Biochemist: The target is the Tat (twin-arginine translocation) pathway signal sequence from Haloferacaceae: MSSIYSRRNVLRVCGAGLCLGITGLGGCSEVLSSRELGHFVEVFNLMKSTETFVVEVTNRDGERLYRREFRLSGDKGEEGTEAFSGVPARITVTSDRYGTIRRKWPETDCGSNSAGGADLYLTAKGVQVQPDCSTQYLE

The starting nanobody, numbered sequentially along the chain, is: QVQLQESGGGLVEAGGSLRLSCLGSGLSISGLGMGWFRQAPGKEREFVASISRSGGSTNYADSVKGRFTISRDNAKNTVYLQMSSLKPEDTAVYYCAGGAGDVVLVWGQGTQVTVSS

Predicted complex (target, then binder):
């Protein structure tokens, strides 16, 4: 399996300890900026039927950070969100099967190299959420 | 039809180590959270450890923290439990489980671990 993302780093560098040479040729150079990690939801349909539902992620103030309608085939259909920013607090799933279901954003400690995310499962017993960590970059 | 098959159990002296394996046979585990549970005679089955589908998030019962390590290798369709510093109270049948959050979807058959003093 290969990564489908590329990593770019940008460093702001002032040349030679002085960004302003009197000769006018010393200076700062920009290197590639580092890409920011985002949050994600990976959605899994563990029902036998195709399910259509909306996933919404909000922060503590109720502001929307992400919203998308999914239509996943039964028997292990799966799909991930694109990365999104902010500070997630709640996941809301809305569908004909479940009505409106709210879950707390799962706590996660992903260290410095992975973004915090959620694995969201549609099951016969309801919507289940589990914390996970993965590399997801904003773009 | 066995979907999860544990191995690596046995008899071990206190202070020793064992590594349990759980192979998905005819079942891909890569989309599931995985875990280990155990049941001693006369007691309820109890949680031991869990690991998220990607391996990025783990959790442990307080009684095993620092002694047990859960890991997974999705390319080999296998979950592991490395048990160290074993104690007689770790004696139990150990079950692998696959699931989604708090819902267990599949259990293994169990493997006996016996820790002698």
């Amino acid at each position: 399996m290969s990564s489908i993302y590329s990593r770019r780093n940008v460093l702001r560098v002032c040349g030679a300890g002085l960004c302003l040479g009197i000769t006018g040729l010393g200076g700062c150079s920009e290197v590639l900026s580092s890409r920011e990690l985002g949050h994600f939801v990976e959605v899994f349909n563990l029902m036998k039927s195709t399910e259509t539902f909306v996933v919404e992620v909000t922060n503590r103030d109720g502001e929307r950070l992400y919203r998308r309608e999914f239509r996943l085939s039964g028997d292990k259909g799966e799909e991930g969100t694109e990365a999104f920013s902010g500070v997630p607090a709640r996941i809301t799933v809305t569908s004909d099967r479940y009505g409106t279901i709210r879950r707390k954003w799962p706590e996660t400690d992903c260290g410095s190299n992975s973004a915090g995310g959620a694995d969201l499962y549609l099951t016969a017993k309801g919507v289940q959420v589990q914390p996970d960590c993965s590399t997801q970059y904003l773009e | 039809q066995v979907q999860l098959q544990e191995s690596g159990g046995g008899l071990v002296e206190a202070g020793g180590s064992l590594r349990l394996s759980c192979l998905g046979s005819g079942l891909s585990i890569s989309g599931l959270g995985m875990g280990w549970f155990r049941q001693a005679p006369g007691k309820e089955r109890e949680f031991v450890a869990s690991i998220s589908r990607s391996g990025g998030s783990t959790n442990y019962a307080d009684s095993v923290k620092g002694r047990f390590t859960i890991s997974r290798d999705n390319a080999k369709n296998t979950v592991y439990l490395q048990m160290s510093s074993l104690k007689p109270e770790d004696t139990a049948v150990y079950y692998c489980a696959g699931g989604a959050g708090d819902v267990v979807l599949v259990w293994g058959q169990g493997t006996q671990v016996t820790v002698s003093s």

Structural biologist: All the structures and effects here are computed predictions about the binding interface, not measurements.

Biochemist: What does V103E do in the binder's CDR3?

Structural biologist: Val103 rests against the target's Lys125 and Gln128. With glutamate there, predicted affinity rises. Glu103 keeps those contacts and also reaches the target's Thr123, hydrogen-bonding to it, so a longer, polar side chain probably suits this polar patch. The mutant becomes the parent sequence.

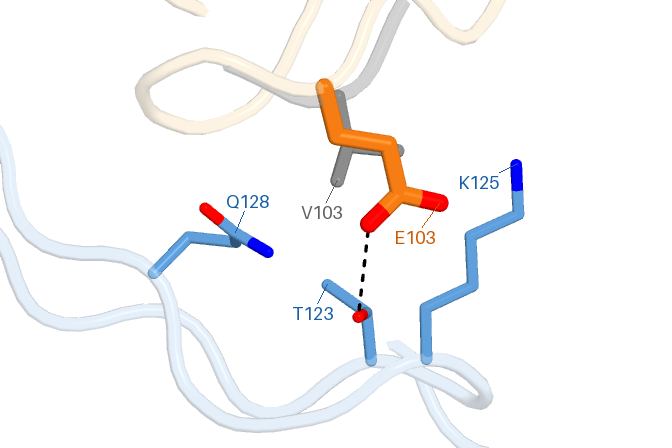
V103E beside the target's Thr123, Lys125 and Gln128, with the old side chain gray, the new one orange and target residues blue. In every panel, a dashed line is a polar contact in that particular model; the description keeps to bonds found in a majority of the models.

Biochemist: And A100D, in the same loop?

Structural biologist: Ala100 packs against the target's Tyr121. Predicted affinity falls sharply, and no reliable binding arrangement emerges. Pressing a carboxylate against an aromatic ring may cost water contacts that nothing repays. Alanine stays.

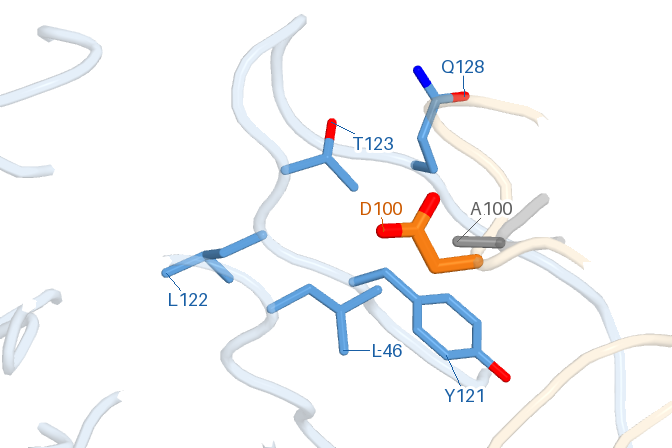
A100D overlaid on the earlier pose, near the target's Leu46, Tyr121 and Thr123.

Biochemist: What about S57R/G101Y/E103D together?

Structural biologist: In CDR2, Ser57 hydrogen-bonds to the target's Thr108 and lies against Pro131 and Asp132. In CDR3, Gly101 grazes the target's Tyr121 and Gln128 through Gln130, while Glu103 holds Thr123, Lys125 and Gln128. The combination brings a steep fall in predicted affinity, with no dependable pose. Added bulk or the shorter acid could be responsible, but the replacements can't be judged separately. None is kept.

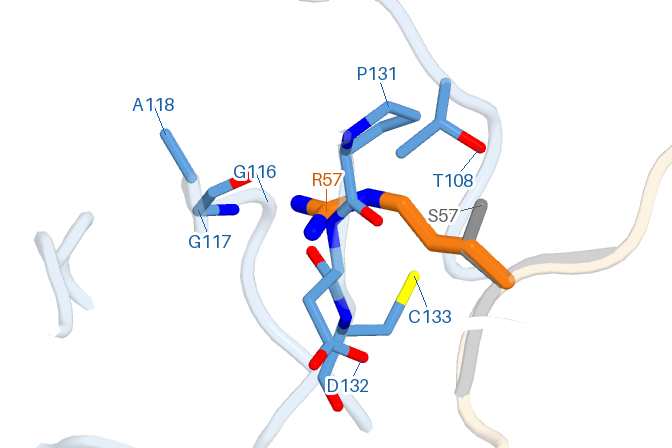
S57R overlaid on the earlier pose, near the target's Thr108, Pro131 and Asp132.

Biochemist: How does S52N fare in CDR2?

Structural biologist: Ser52 sits against the target's Asp132 and hydrogen-bonds to it. Predicted affinity falls. The nanobody docks differently, and Asn52 finds no consistent partner. Asparagine can donate hydrogen bonds too, but its amide may be the wrong shape for this spot. The parent sequence stands.

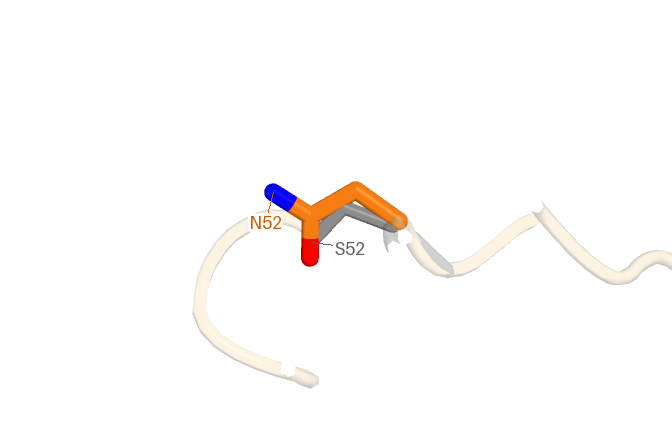
S52N with the old binder overlaid on the new pose, and no target residue near enough to draw.

Biochemist: Further along that loop, what happens with G56V?

Structural biologist: Gly56 only brushes the target's Asp132 and Cys133. Here predicted affinity falls a long way, and the complex can't be placed with confidence. Such light contacts don't explain that; the loop may need a backbone turn that glycine allows and valine resists. Glycine remains.

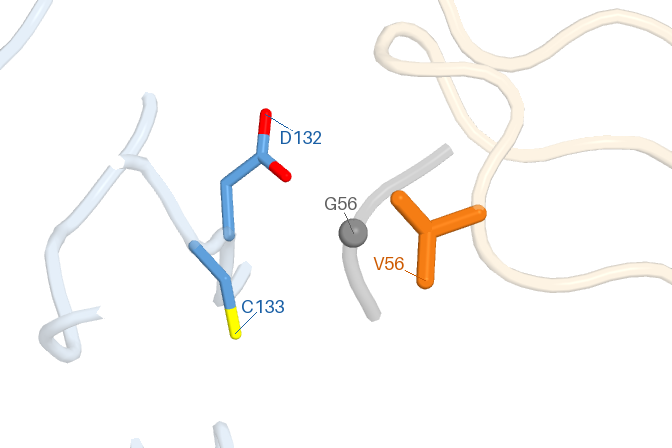
G56V beside the target's Asp132 and Cys133.

Biochemist: What does G31R do in CDR1?

Structural biologist: Gly31 makes a backbone hydrogen bond to the target's Tyr121. Predicted affinity rises with arginine. The pose shifts, but that bond survives. Arg31 lies along the target's Phe44 and Lys76, hydrogen-bonds to the backbone of Asp75 and Lys76, and forms a salt bridge with Glu78. Its long stem and positive tip seem well matched to this partly aromatic, partly acidic surface. It joins the parent sequence.

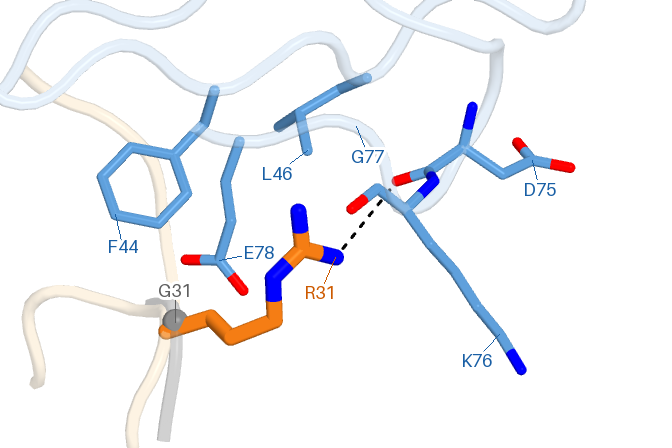
G31R among the target's Phe44, Leu46, Asp75, Lys76 and Glu78.

Biochemist: And an arginine in CDR2, with S52R?

Structural biologist: Ser52 still has its hydrogen bond to the target's Asp132. This mutant shows a large fall in predicted affinity and yields no trustworthy pose. A neighboring acid might seem to invite arginine, but, taken with the asparagine result, space here looks limited. The replacement is dropped.

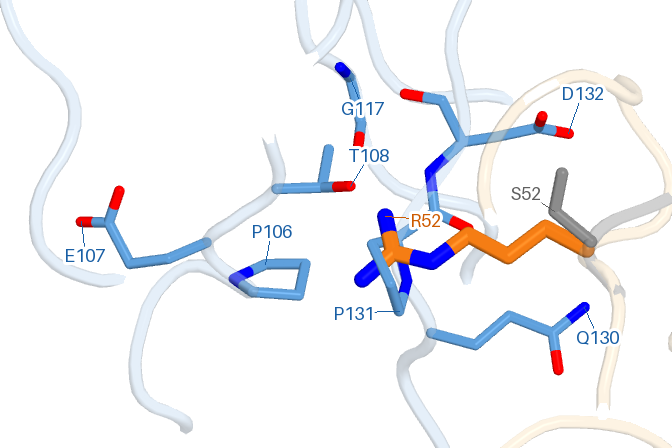
S52R overlaid on the earlier pose, near the target's Thr108, Gln130, Pro131 and Asp132.

Biochemist: What comes of L32F?

Structural biologist: Leu32, in CDR1, makes only glancing contact with the target's Tyr121. Predicted affinity rises. Phe32 packs against both Tyr121 and Leu46 of the target, so the broad ring probably covers a hydrophobic patch that leucine hardly reaches. It is carried forward.

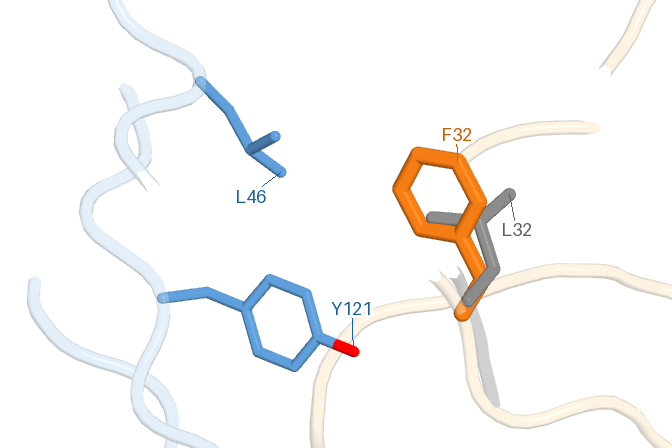
L32F beside the target's Leu46 and Tyr121.

Biochemist: How about the same side chain next door, R31F?

Structural biologist: Arg31 has its salt bridge to the target's Glu78, its bonds to the Asp75 and Lys76 backbone, and its contacts with Phe44 and Tyr121. Predicted affinity falls steeply. Phe31 still packs on Phe44, Asp75 and Lys76 and keeps the backbone bond to Tyr121, but arginine's polar side-chain links vanish. The pose shifts too: the binder's Ser57 and Asp102 lose their hydrogen bonds, though its Leu27 and Arg53 gain contacts. Packing alone apparently can't substitute for the charged tip, so arginine stays.

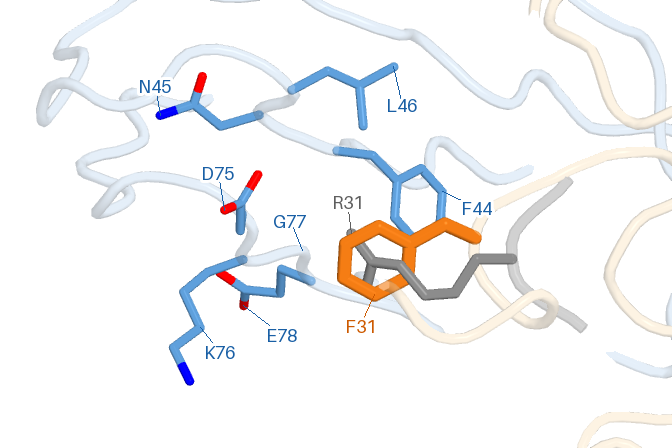
R31F among the target's Phe44, Asp75, Lys76 and Glu78.

Biochemist: And L105F, in CDR3?

Structural biologist: Leu105 just skims the target's Leu46. The result is a fall in predicted affinity, even though Phe105 packs against the target's Leu46 and Thr123. The contacts don't account for it; perhaps the ring crowds its own loop. The parent sequence keeps leucine.

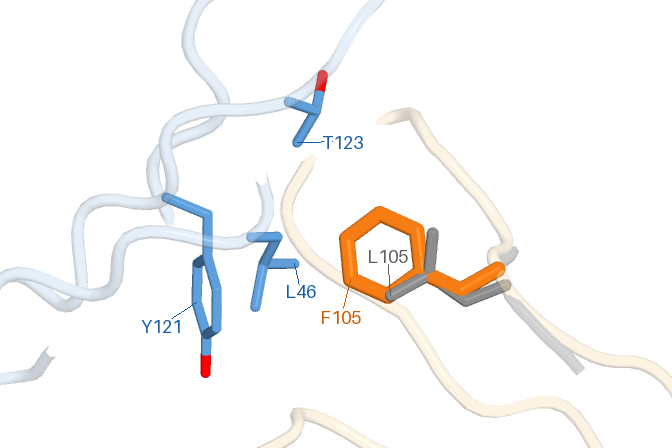
L105F near the target's Leu46, Tyr121 and Thr123.

Biochemist: What does S52V give?

Structural biologist: It removes the serine hydroxyl that bonds to the target's Asp132. Predicted affinity rises. Val52 packs against the target's Pro131 and Asp132. Elsewhere, the binder's Ser57 gains a hydrogen bond to the backbone of the target's Asp109, while Glu103 loses its packing on Thr123 and Lys125. Set beside asparagine and arginine, this suggests that a compact nonpolar fit matters more than hydrogen bonding at position 52. Valine is retained.

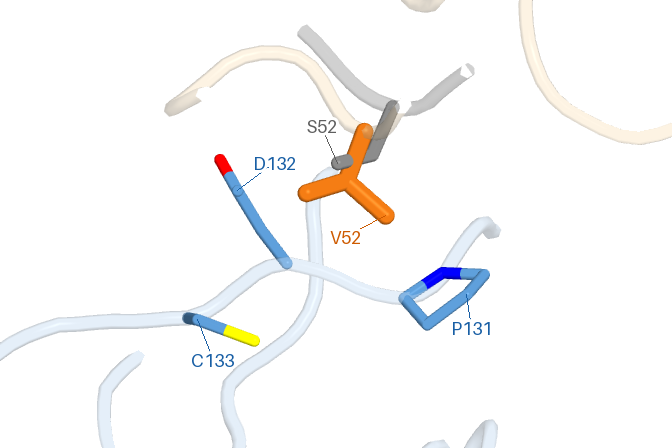
S52V beside the target's Pro131, Asp132 and Cys133.

Biochemist: Back in CDR1, what about G33S?

Structural biologist: Gly33 lightly touches the target's Tyr121 and Gln130. Predicted affinity is essentially unchanged. Ser33 does hydrogen-bond to Gln130, but that may only replace bonds both groups would make with water. The parent sequence stays as it is.

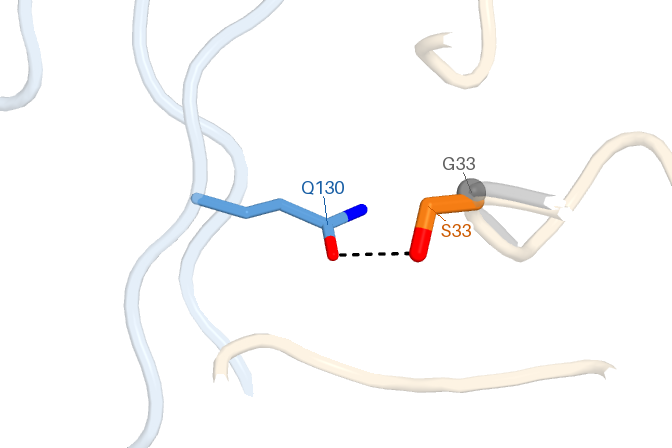
G33S beside the target's Gln130.

Biochemist: How does S54E turn out?

Structural biologist: Ser54, in CDR2, hydrogen-bonds to the target's Asp132 through both backbone and side chain, and to the backbone of Cys133. With glutamate, predicted affinity falls heavily and no convincing pose is found. The likely problem is trading a small hydrogen-bond donor for a larger negative group right beside an aspartate. Serine is kept.

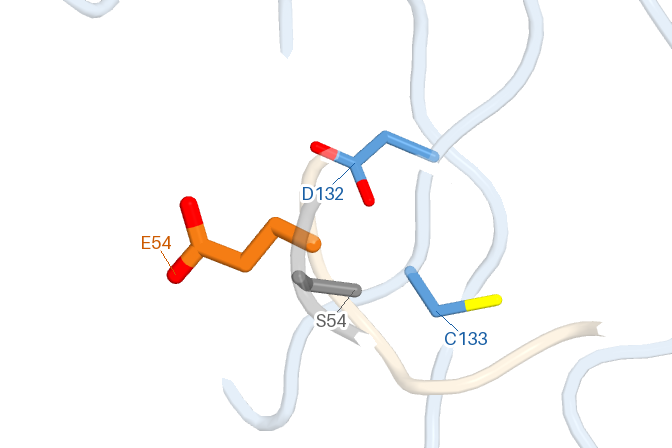
S54E overlaid on the earlier pose, beside the target's Asp132 and Cys133.

Biochemist: What about the combination G33S/G99L/L105I?

Structural biologist: Gly33 and CDR3's Gly99 both graze the target's Tyr121 and Gln130, and Leu105 grazes Leu46. Together, the replacements make predicted affinity rise. Ser33 bonds to Gln130 again, while Leu99 and Ile105 remain at the fringe of the target. The binder's Glu103 regains its packing on Thr123, and Ser57 loses the Asp109 bond. Since G33S alone is neutral, the gain probably involves one or both CDR3 replacements, perhaps through loop shape, but the contacts don't settle it. All three enter the parent sequence.

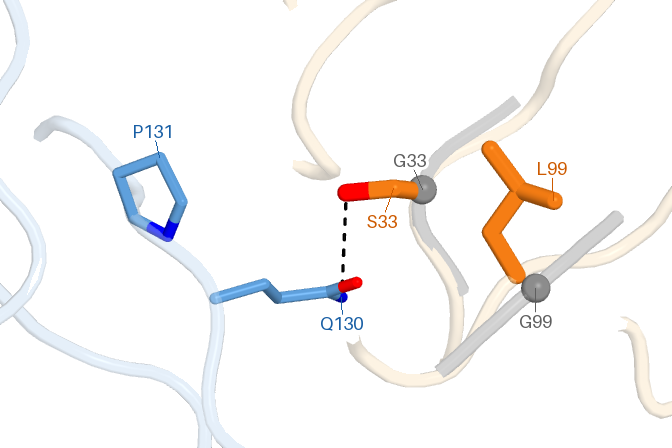
G33S and G99L near the target's Gln130 and Pro131.

Biochemist: And E103H?

Structural biologist: Glu103 now hydrogen-bonds to the target's Thr123 and packs against it and Gln128. Predicted affinity holds about level. His103 gives up Thr123 but packs on Gln128 and hydrogen-bonds to it. The binder's Ser57 recovers its bond to the target's Asp109, while Ser54 loses the one to Cys133. This looks like an even trade, suggesting that polarity matters more than negative charge here. Glutamate stays.

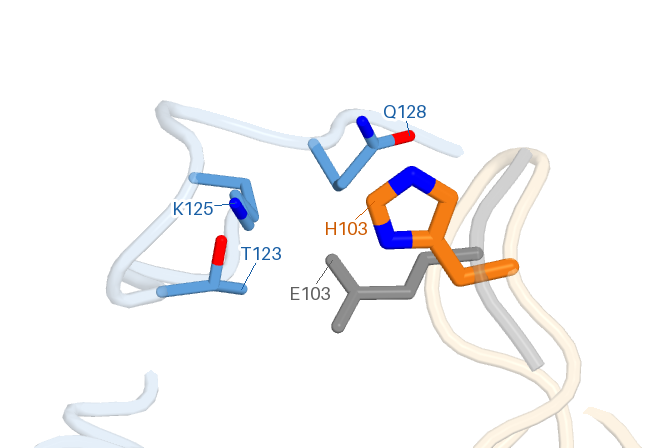
E103H beside the target's Thr123, Lys125 and Gln128.

Biochemist: Which design comes out best overall?

Structural biologist: The one carrying G31R/L32F/G33S/S52V/G99L/V103E/L105I. Its predicted affinity is far above that of the starting nanobody, and its interface is modelled with confidence. Its sequence is: QVQLQESGGGLVEAGGSLRLSCLGSGLSISRFSMGWFRQAPGKEREFVASIVRSGGSTNYADSVKGRFTISRDNAKNTVYLQMSSLKPEDTAVYYCAGLAGDEVIVWGQGTQVTVSS

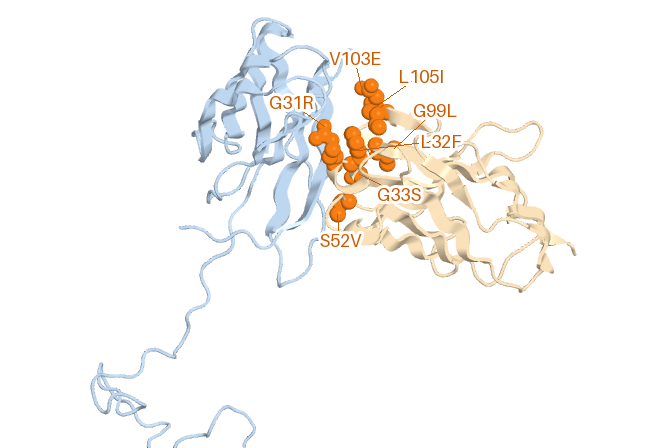
The final complex, with the target pale blue, the binder pale orange and side chains that differ from the start as orange spheres.

Biochemist: So what does this target want from a binder?

Structural biologist: In CDR1, the predictions favor arginine at 31, reaching the target's Glu78 and the Asp75 and Lys76 backbone, and an aromatic ring at 32 over Leu46 and Tyr121.

In CDR2, they favor compact valine at 52 against the target's Pro131, glycine at 56, and serine at 54 bonding to Asp132 and Cys133. The binder's Arg53, never varied, packs on the target's Glu42 and Phe44 and forms salt bridges with Asp119 and Asp132, while Ser57 bonds to Thr108.

In CDR3, they favor alanine at 100 against the target's Tyr121, and a polar side chain at 103 that reaches Thr123 or Gln128. Between these, the backbones of Gly101 and Asp102 bond to the target's Gln130 and Gln128, respectively.

They disfavor acids at 54 and 100, asparagine or arginine at 52, valine at 56, and phenylalanine at 31 or 105. An added contact does not by itself raise predicted affinity: the favored side chains appear to match both the local chemistry and the room available.